Client: My target is an anti-sigma factor antagonist from Ectothiorhodospiraceae, with this sequence: MQVNEETIDGVLVVSPAGRLDSNTSPEFEAHLFQRMEEHPSLVIRFGDVDYISSAGLRVMLMTAKKVKQNGGRLVLCEIGDPIREVFEISGFLTILEVCDDPRGAVERVNA

The starting binder is an antibody Fv: VH: QVQLVQSGAEVKKPGASVKVSCKAFGYTSTGDQIHWVRQAPGQGLEWVGWININIGSKNYAQKFQGRVTMTRDTSISTAYMELSRLRSDDTAVYYCARLDFALGALDIWGQGTMVTVSS VL: DIQMTQSPSSVSASVGDRVTIACRASESDEREVNWYQQRPGKAPQLLIYATSKLQSGVPSRFSGSGSGTDFTLTINSLQPEDFATYYCQQIQIYTATFGGGTKLEIK

Structure prediction before any mutation:
Amino acid sequence: MQVNEETIDGVLVVSPAGRLDSNTSPEFEAHLFQRMEEHPSLVIRFGDVDYISSAGLRVMLMTAKKVKQNGGRLVLCEIGDPIREVFEISGFLTILEVCDDPRGAVERVNA
Amino acid sequence: QVQLVQSGAEVKKPGASVKVSCKAFGYTSTGDQIHWVRQAPGQGLEWVGWININIGSKNYAQKFQGRVTMTRDTSISTAYMELSRLRSDDTAVYYCARLDFALGALDIWGQGTMVTVSS
Amino acid sequence: DIQMTQSPSSVSASVGDRVTIACRASESDEREVNWYQQRPGKAPQLLIYATSKLQSGVPSRFSGSGSGTDFTLTINSLQPEDFATYYCQQIQIYTATFGGGTKLEIK
Repeated sequence: MQVNEETIDGVLVVSPAGRLDSNTSPEFEAHLFQRMEEHPSLVIRFGDVDYISSAGLRVMLMTAKKVKQNGGRLVLCEIGDPIREVFEISGFLTILEVCDDPRGAVERVNA
Repeated sequence: QVQLVQSGAEVKKPGASVKVSCKAFGYTSTGDQIHWVRQAPGQGLEWVGWININIGSKNYAQKFQGRVTMTRDTSISTAYMELSRLRSDDTAVYYCARLDFALGALDIWGQGTMVTVSS
Repeated sequence: DIQMTQSPSSVSASVGDRVTIACRASESDEREVNWYQQRPGKAPQLLIYATSKLQSGVPSRFSGSGSGTDFTLTINSLQPEDFATYYCQQIQIYTATFGGGTKLEIK
């Protein structure tokens, strides 16, 4: 799975591409957890993610838990309709913070 | 570690309801779901639905919409499945099973609860 | 809902044989298939998750493969404890569908 990164206003913005499934999620989780050692807050762009499984959702929940433990904030953005429906049905929108675009997400992290 | 323990066997008449419990020992993950799967005698596995004990979200197989209700009690880490308007073809062993999100699979299963529906 | 079709519905084999069990999804959207073993009178047990990954404690004689709509479970060098019924399953976050099962019997 390809993962791109950028820094916007001091916030690490991570952009995974393709599928977040049982095959790709372990590597993505390891990557995020390593980056959180230096970055207490994260924004994740879902714009290039076309599928998420239970394993991918678990990575988001574990990341949110770890970020909160570190005193930071996790915001997800650019979530397409199929992925958003998954979050809605699973009930995870009550736990995960979501907004429309990366600039808004960075503003929330820095608020 | 995680164990799922179900309530005992039930014998019911057609038209009645049954409520099966599934107590989770060691259940700690906010995202994990408890799935209900049934198996009629000599038949395969049939998915009924899931509930998340912590969040309360749930989803049912279309076949069971309107007849199944899944609830939970977070204080005792217990999921419940209630099936109403029972008929003879609801006779089955009902399993609960944990979805481990890291695996994307049902990795821990309860022992099963036999529900017999007979006149 | 995606339907999962297993074949064969039963197979008879001897200890030491290689057996392959097929599972076909009605649509190609789901790329993750799990495999479960159920011994008579027991609850199912997870063998394979994510199409090809072995659950902890599962012997290496079990393997899974496949993509798109076609998936297989292979058991190399059958052992006496392997005579059971095997189920494939697709699972997405909020739904699951089992195949019809394949009963593996001793010849």

What is the site like?

Consultant: It spans helices and neighboring loops, mixing hydrophobic, polar and charged side chains. All structures and binding effects here are computed predictions, not experimental measurements. Numbering runs sequentially along each chain. Binder residues carry VH or VL, and the others belong to the target. Each round is compared with the reference, the best design so far.

Client: What does VH S57H + VL Y94F do?

Consultant: It is predicted to diminish binding. Originally VH Ser57, in CDR-H2, grazes Ile89, while VL Tyr94, in CDR-L3, lies against Val86 and Ile89. The variant has no reliable pose, and the effects of the larger histidine and the missing tyrosine hydroxyl cannot be separated.

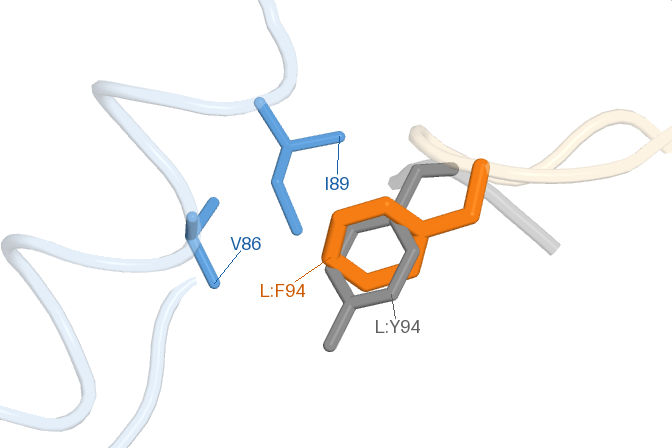
VL Y94F, with the old side chain gray, the new one orange, and target Val86 and Ile89 blue. Throughout, dashed lines are the polar contacts of just the one model drawn; the discussion ignores those that don't recur across predictions.

Client: And VH A102E + VL K53Y?

Consultant: The predicted effect is neutral, so the reference stays. VH Ala102, in CDR-H3, only brushes Arg58, whereas glutamate reaches Leu61 and Met62 and forms a salt bridge with Lys65. The cost of desolvating its charge may offset those gains. Neither residue at VL 53, in CDR-L2, steadily touches the target.

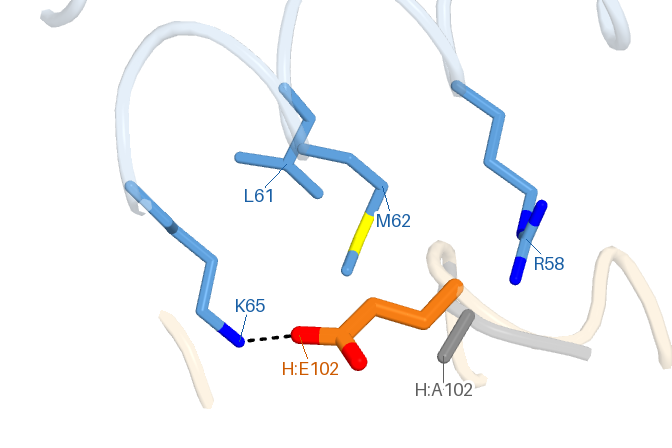
VH A102E near target Arg58, Leu61, Met62 and Lys65, with the old binder overlaid on the new pose.

Client: How about VH F101W + VL E32P?

Consultant: The modelled interface deteriorates sharply. VH Phe101, in CDR-H3, rests on Leu57 and Phe92, and VL Glu32, in CDR-L1, on Ser22. The variant cannot be placed with confidence. Tryptophan may crowd the site, proline may distort its loop, or both.

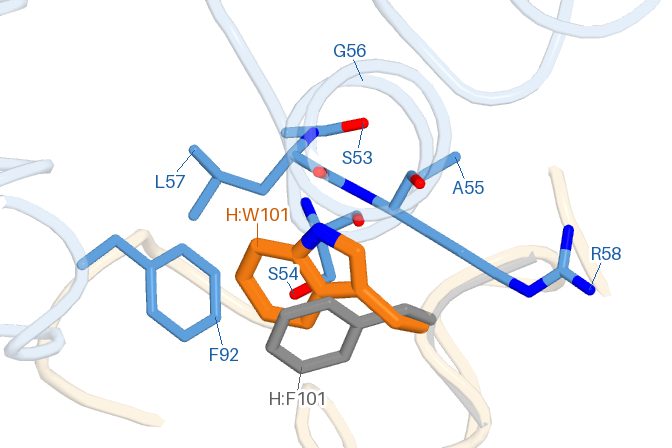
VH F101W overlaid on the earlier pose, near target Ser54, Leu57, Arg58 and Phe92.

Client: What about VH F101L?

Consultant: Predicted binding is essentially unchanged. Leucine keeps the Phe92 contact but loses Leu57, suggesting that an aromatic ring is not essential here. The reference retains phenylalanine.

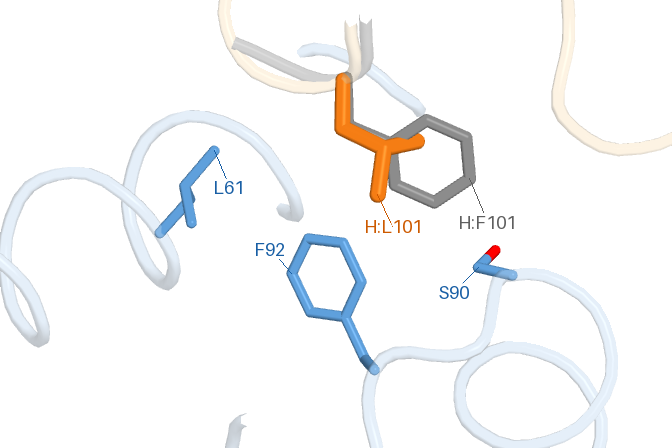
VH F101L near target Leu61, Ser90 and Phe92, with the old binder overlaid on the new pose.

Client: What happens with VL I93T?

Consultant: The swap is computed to be unfavorable. VL Ile93, in CDR-L3, nestles among Ser53, Ser54, Leu57 and Val86. With threonine the pose is uncertain, but a smaller, more polar side chain probably covers that partly hydrophobic patch less well.

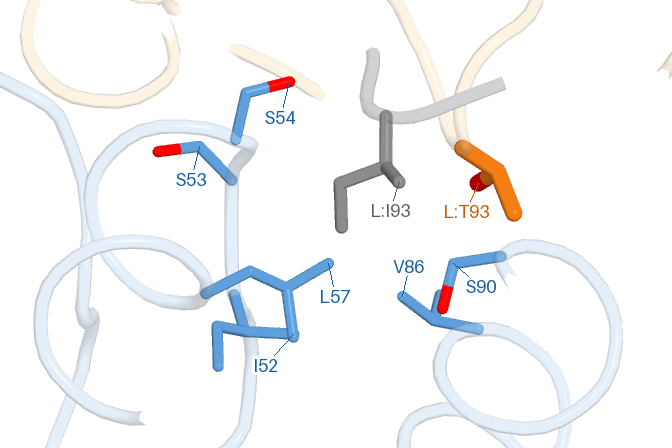
VL I93T overlaid on the earlier pose, near target Ser53, Ser54, Leu57 and Val86.

Client: And VH I55L?

Consultant: The modelled interaction gets stronger, making this the new reference. VH Ile55, in CDR-H2, just skims Gly91 and Thr94, while leucine settles against Gly91 and Phe92. Branching farther from the backbone may suit this target loop. Elsewhere, VH Asn59 meets Ile89, and the VL Glu30 backbone hydrogen-bonds to Arg19.

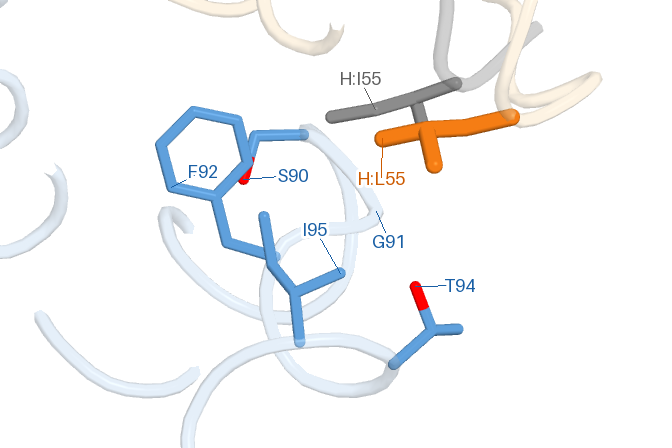
VH I55L beside target Gly91, Phe92 and Thr94.

Client: How does VL E30D fare?

Consultant: It makes little predicted difference and is not kept. VL Glu30, in CDR-L1, engages Arg19 through a salt bridge and a backbone hydrogen bond. The shorter aspartate merely brushes Tyr51. The contacts do not explain why that loss is tolerated.

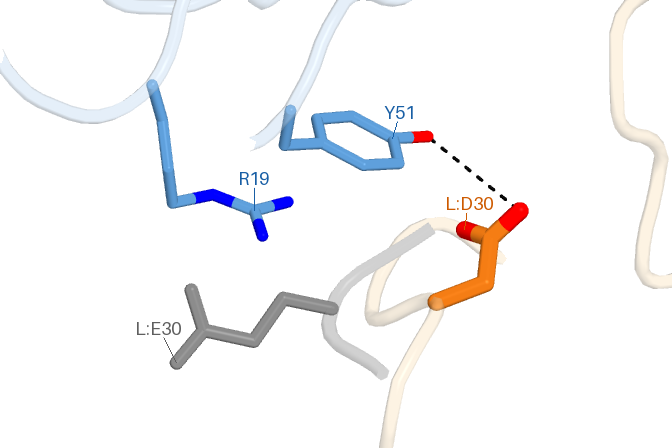
VL E30D beside target Arg19 and Tyr51.

Client: What does VH A102W do?

Consultant: The predicted effect is negative. In this reference VH Ala102 sits against Arg58, and tryptophan leaves no dependable pose. Since flexible glutamate is tolerated in the earlier pair, the difficulty may be the rigid bulk of the indole ring.

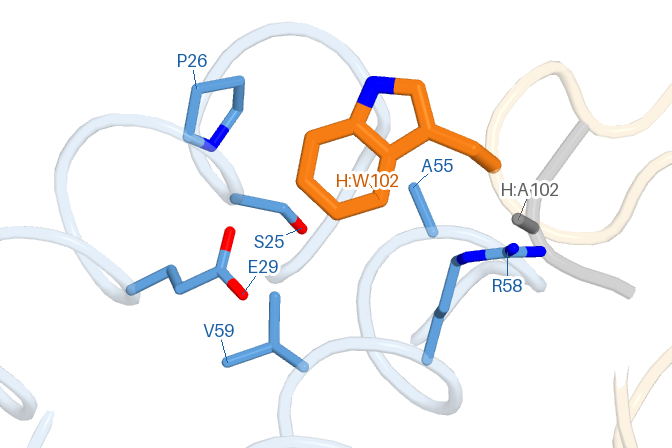
VH A102W near target Ala55, Arg58 and Val59.

Client: And VH G31I?

Consultant: The modelled interface improves greatly, and this becomes the reference. VH Gly31, in CDR-H1, hardly reaches Phe92. Isoleucine contacts Leu61, Gly91, Phe92 and Ile95, plausibly burying a hydrophobic patch that glycine leaves open.

The pose also shifts. VH Thr30 hydrogen-bonds to Thr94, VH Leu55 leans on that same residue, and VL Asp29 forms a salt bridge with Arg19. In exchange, VH Ser57 loses its hydrogen bond to the Ser90 backbone, VH Asn59 leaves Ile89, and VH Phe101 leaves Leu57.

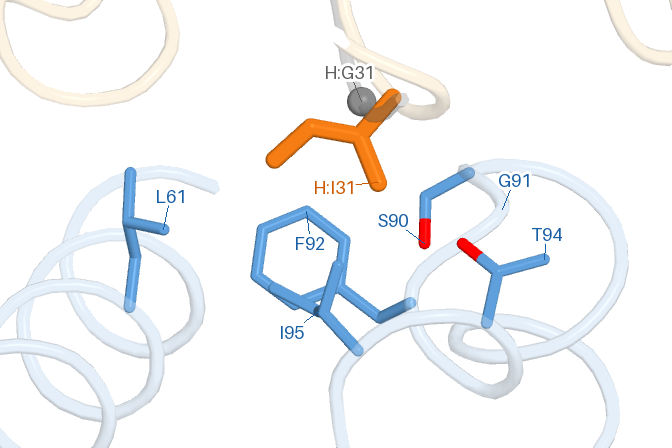
VH G31I near target Leu61, Gly91, Phe92 and Ile95, with the old binder overlaid on the new pose.

Client: What about VH G104I?

Consultant: It is predicted to boost binding and is carried forward. VH Gly104, in CDR-H3, has no steady partner, but isoleucine lies against Ser54 and Arg58. Arginine's hydrocarbon stem may offer it a nonpolar surface. VH Phe101 regains Leu57, although VL Glu30 loses a backbone hydrogen bond to Ser22.

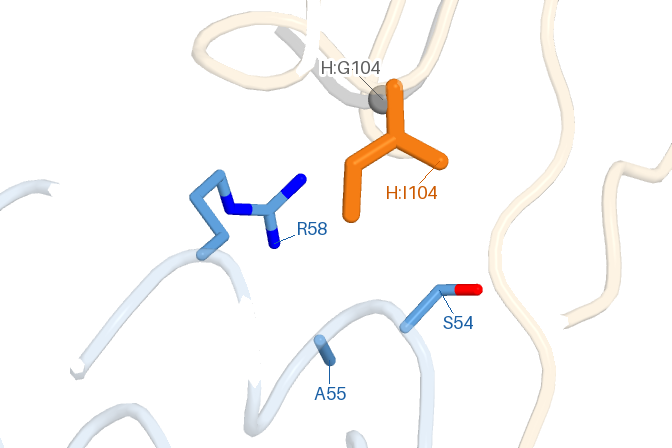
VH G104I beside target Ser54, Ala55 and Arg58.

Client: How does VL I93Y compare?

Consultant: The modelled interaction gets much weaker. Tyrosine keeps Ser53, Val86 and the backbone hydrogen bond to Ser54, and adds a bond to the Ile52 backbone, but loses the packing against Ser54 and Leu57. The pose moves, and despite some new contacts, VH Ile31 leaves Gly91 and Phe92 while VH Thr30 loses its bond to Thr94. The ring is probably too large to fit without displacing the binder.

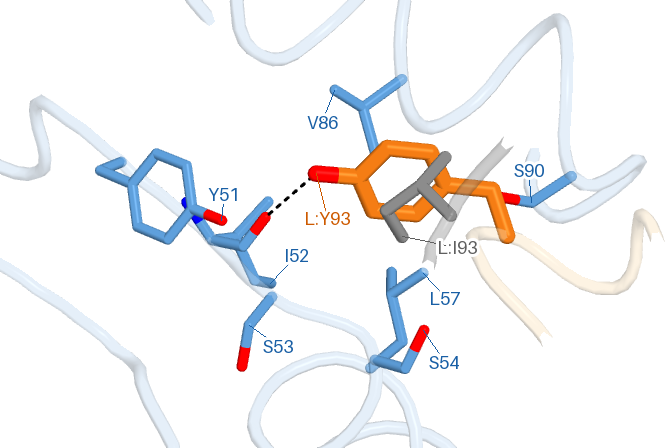
VL I93Y near target Ile52, Ser53, Ser54, Leu57 and Val86.

Client: And VH W50L?

Consultant: This is computed to be strongly unfavorable. VH Trp50, in CDR-H2, rests against Ile89, which the smaller leucine apparently cannot reach. Thr94 also loses its contacts with VH Thr30 and VH Leu55, though VH Phe101 picks up Leu61.

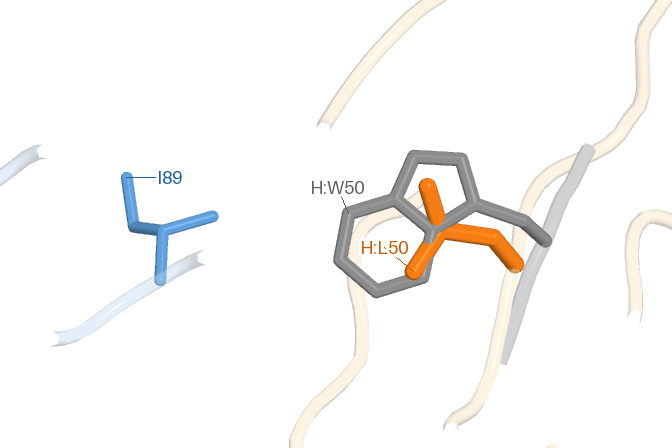
VH W50L beside target Ile89.

Client: What happens with VH L55I + VL R31K?

Consultant: The predicted effect is positive, and both swaps enter the reference. VH 55 returns to isoleucine, keeping Gly91 but releasing Thr94. VL Lys31, in CDR-L1, preserves the backbone hydrogen bond to Ser22 and also presses against that residue. VH Thr30 now packs against Thr94, VH Ser57 meets Ile89, and the VL Gln92 backbone bonds to Ser54, while VL Ile93 loses its packing there. Leucine's earlier advantage at VH 55 makes it tempting to credit the lysine, but the pose has since shifted and this round isolates neither swap.

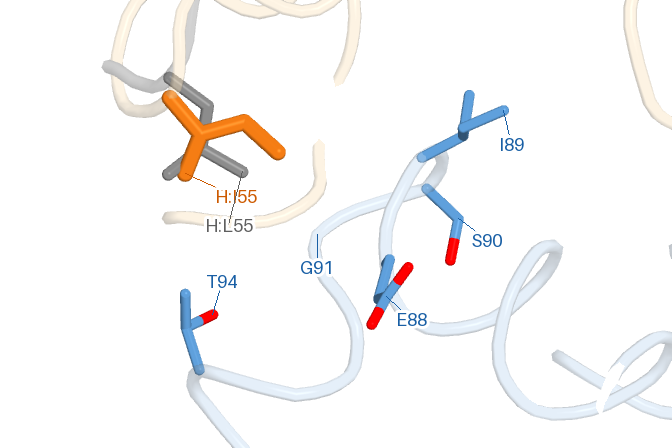
VH L55I near target Ile89, Gly91 and Thr94.

Client: How about VH W50S + VL I91Y?

Consultant: The modelled interface deteriorates. Serine gives up the tryptophan's contact with Ile89. In CDR-L3, VL Tyr91 rests on Ser54, which isoleucine only grazes, but the VL Gln92 bond to Ser54 disappears. Losing the tryptophan is a plausible cause, given VH W50L, though either swap could contribute.

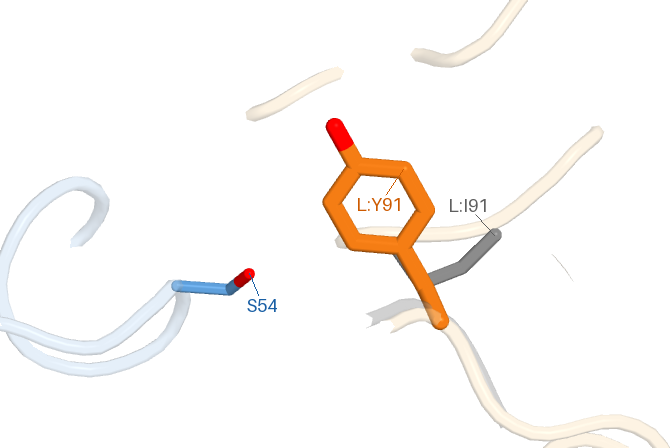
VL I91Y beside target Ser54.

Client: And VH I31F + VL E32W?

Consultant: The pair is predicted to diminish binding substantially. VH Phe31 retains Leu61, Phe92 and Ile95 but loses Gly91. The salt bridge from VL Glu32 to Arg58 gives way to tryptophan contacts with Ser22 and Ala55. CDR-H3 gains contacts, yet the hydrogen bonds from VH Thr30 to Thr94 and VH Ser57 to the Ile89 backbone vanish. Added bulk, lost charge or both may be responsible.

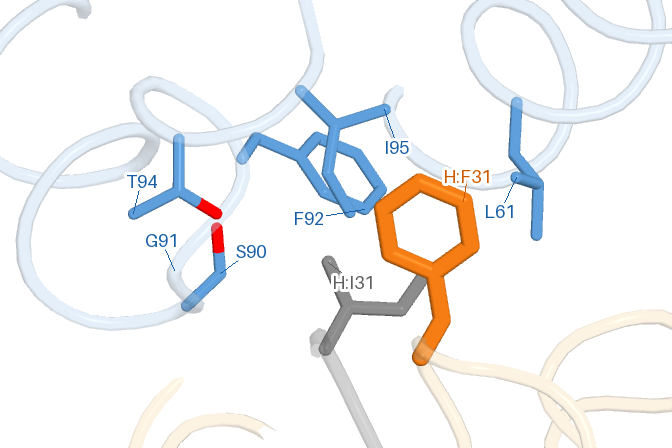
VH I31F near target Leu61, Gly91, Phe92 and Ile95.

Client: What does VL E32D do?

Consultant: The modelled interaction holds about level, so glutamate stays. The shorter aspartate loses the Arg58 salt bridge, and VH Ile31 slips off Gly91. The VH Ala102 backbone gains a hydrogen bond to Arg58, which may compensate. The bridge itself seems dispensable.

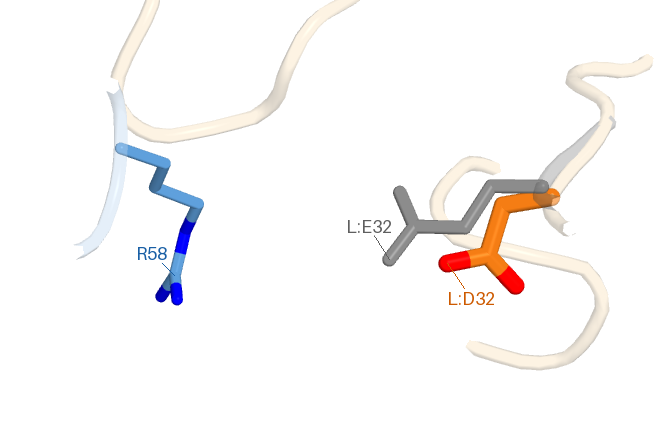
VL E32D beside target Arg58.

Client: What about VH W50V?

Consultant: Its predicted effect is negative. Valine makes no steady contact, and Ile89 loses its packing against both VH Trp50 and VH Ser57. VL Glu30 also approaches Asp21, where like charges may repel. Hydrophobicity without reach seems insufficient here, although the contacts do not explain why leucine's penalty is larger.

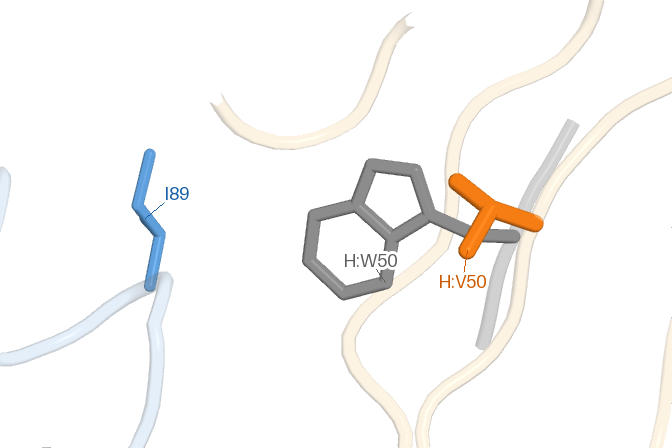
VH W50V beside target Ile89.

Client: And VH I31M + VL Y94M?

Consultant: The modelled interface deteriorates severely. VH Met31 keeps Gly91, Phe92 and Ile95 but loses Leu61, while VL Met94 touches Ile89 as tyrosine does. VH Phe101 picks up Leu61, but VH Thr30 disengages from Thr94 and VH Ser57 stops packing against Ile89. Flexible methionines may brace the interface less well, though their separate effects are unknown.

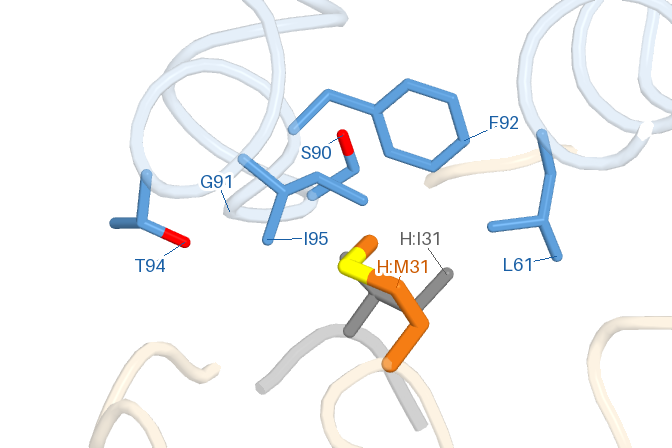
VH I31M near target Leu61, Gly91, Phe92 and Ile95.

Client: Which design comes out best overall?

Consultant: The reference from the VH L55I + VL R31K round. It differs from the start by VH G31I + VH G104I + VL R31K, has a confidently modelled interface, and is predicted to bind far better. Its sequence is: VH: QVQLVQSGAEVKKPGASVKVSCKAFGYTSTIDQIHWVRQAPGQGLEWVGWININIGSKNYAQKFQGRVTMTRDTSISTAYMELSRLRSDDTAVYYCARLDFALIALDIWGQGTMVTVSS VL: DIQMTQSPSSVSASVGDRVTIACRASESDEKEVNWYQQRPGKAPQLLIYATSKLQSGVPSRFSGSGSGTDFTLTINSLQPEDFATYYCQQIQIYTATFGGGTKLEIK

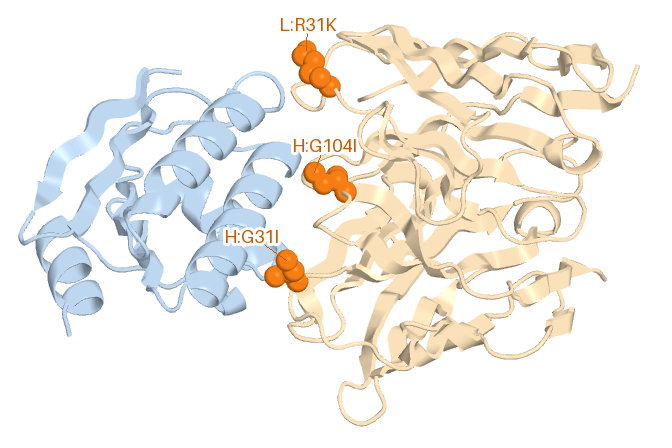
The final complex, with the target pale blue, the binder pale orange, and side chains that differ from the start as orange spheres.

Client: So what does this target want from a binder?

Consultant: The predictions favor branched hydrophobic side chains at VH 31, over Leu61, Phe92 and Ile95, at VH 104, against Ser54 and Arg58, and at VL 93, against Leu57 and Val86. Isoleucine suits all three. They also favor tryptophan at VH 50, which joins VH Ser57 and VL Tyr94 around Ile89, and phenylalanine or leucine at VH 101, against Phe92.

Around that core, the favored design has polar contacts from VH Thr30 to Thr94 and from CDR-L1 to Arg19, Ser22, Tyr51, Ser54 and Arg58. Individual salt bridges seem to matter less than fit, since shortening the acid at VL 30 or VL 32 changes little.

The predictions argue against shrinking VH 50, placing threonine or tyrosine at VL 93, or putting tryptophan at VH 102. Phenylalanine or methionine at VH 31, tryptophan at VH 101, and proline or tryptophan at VL 32 also look risky, though that evidence comes only from paired swaps.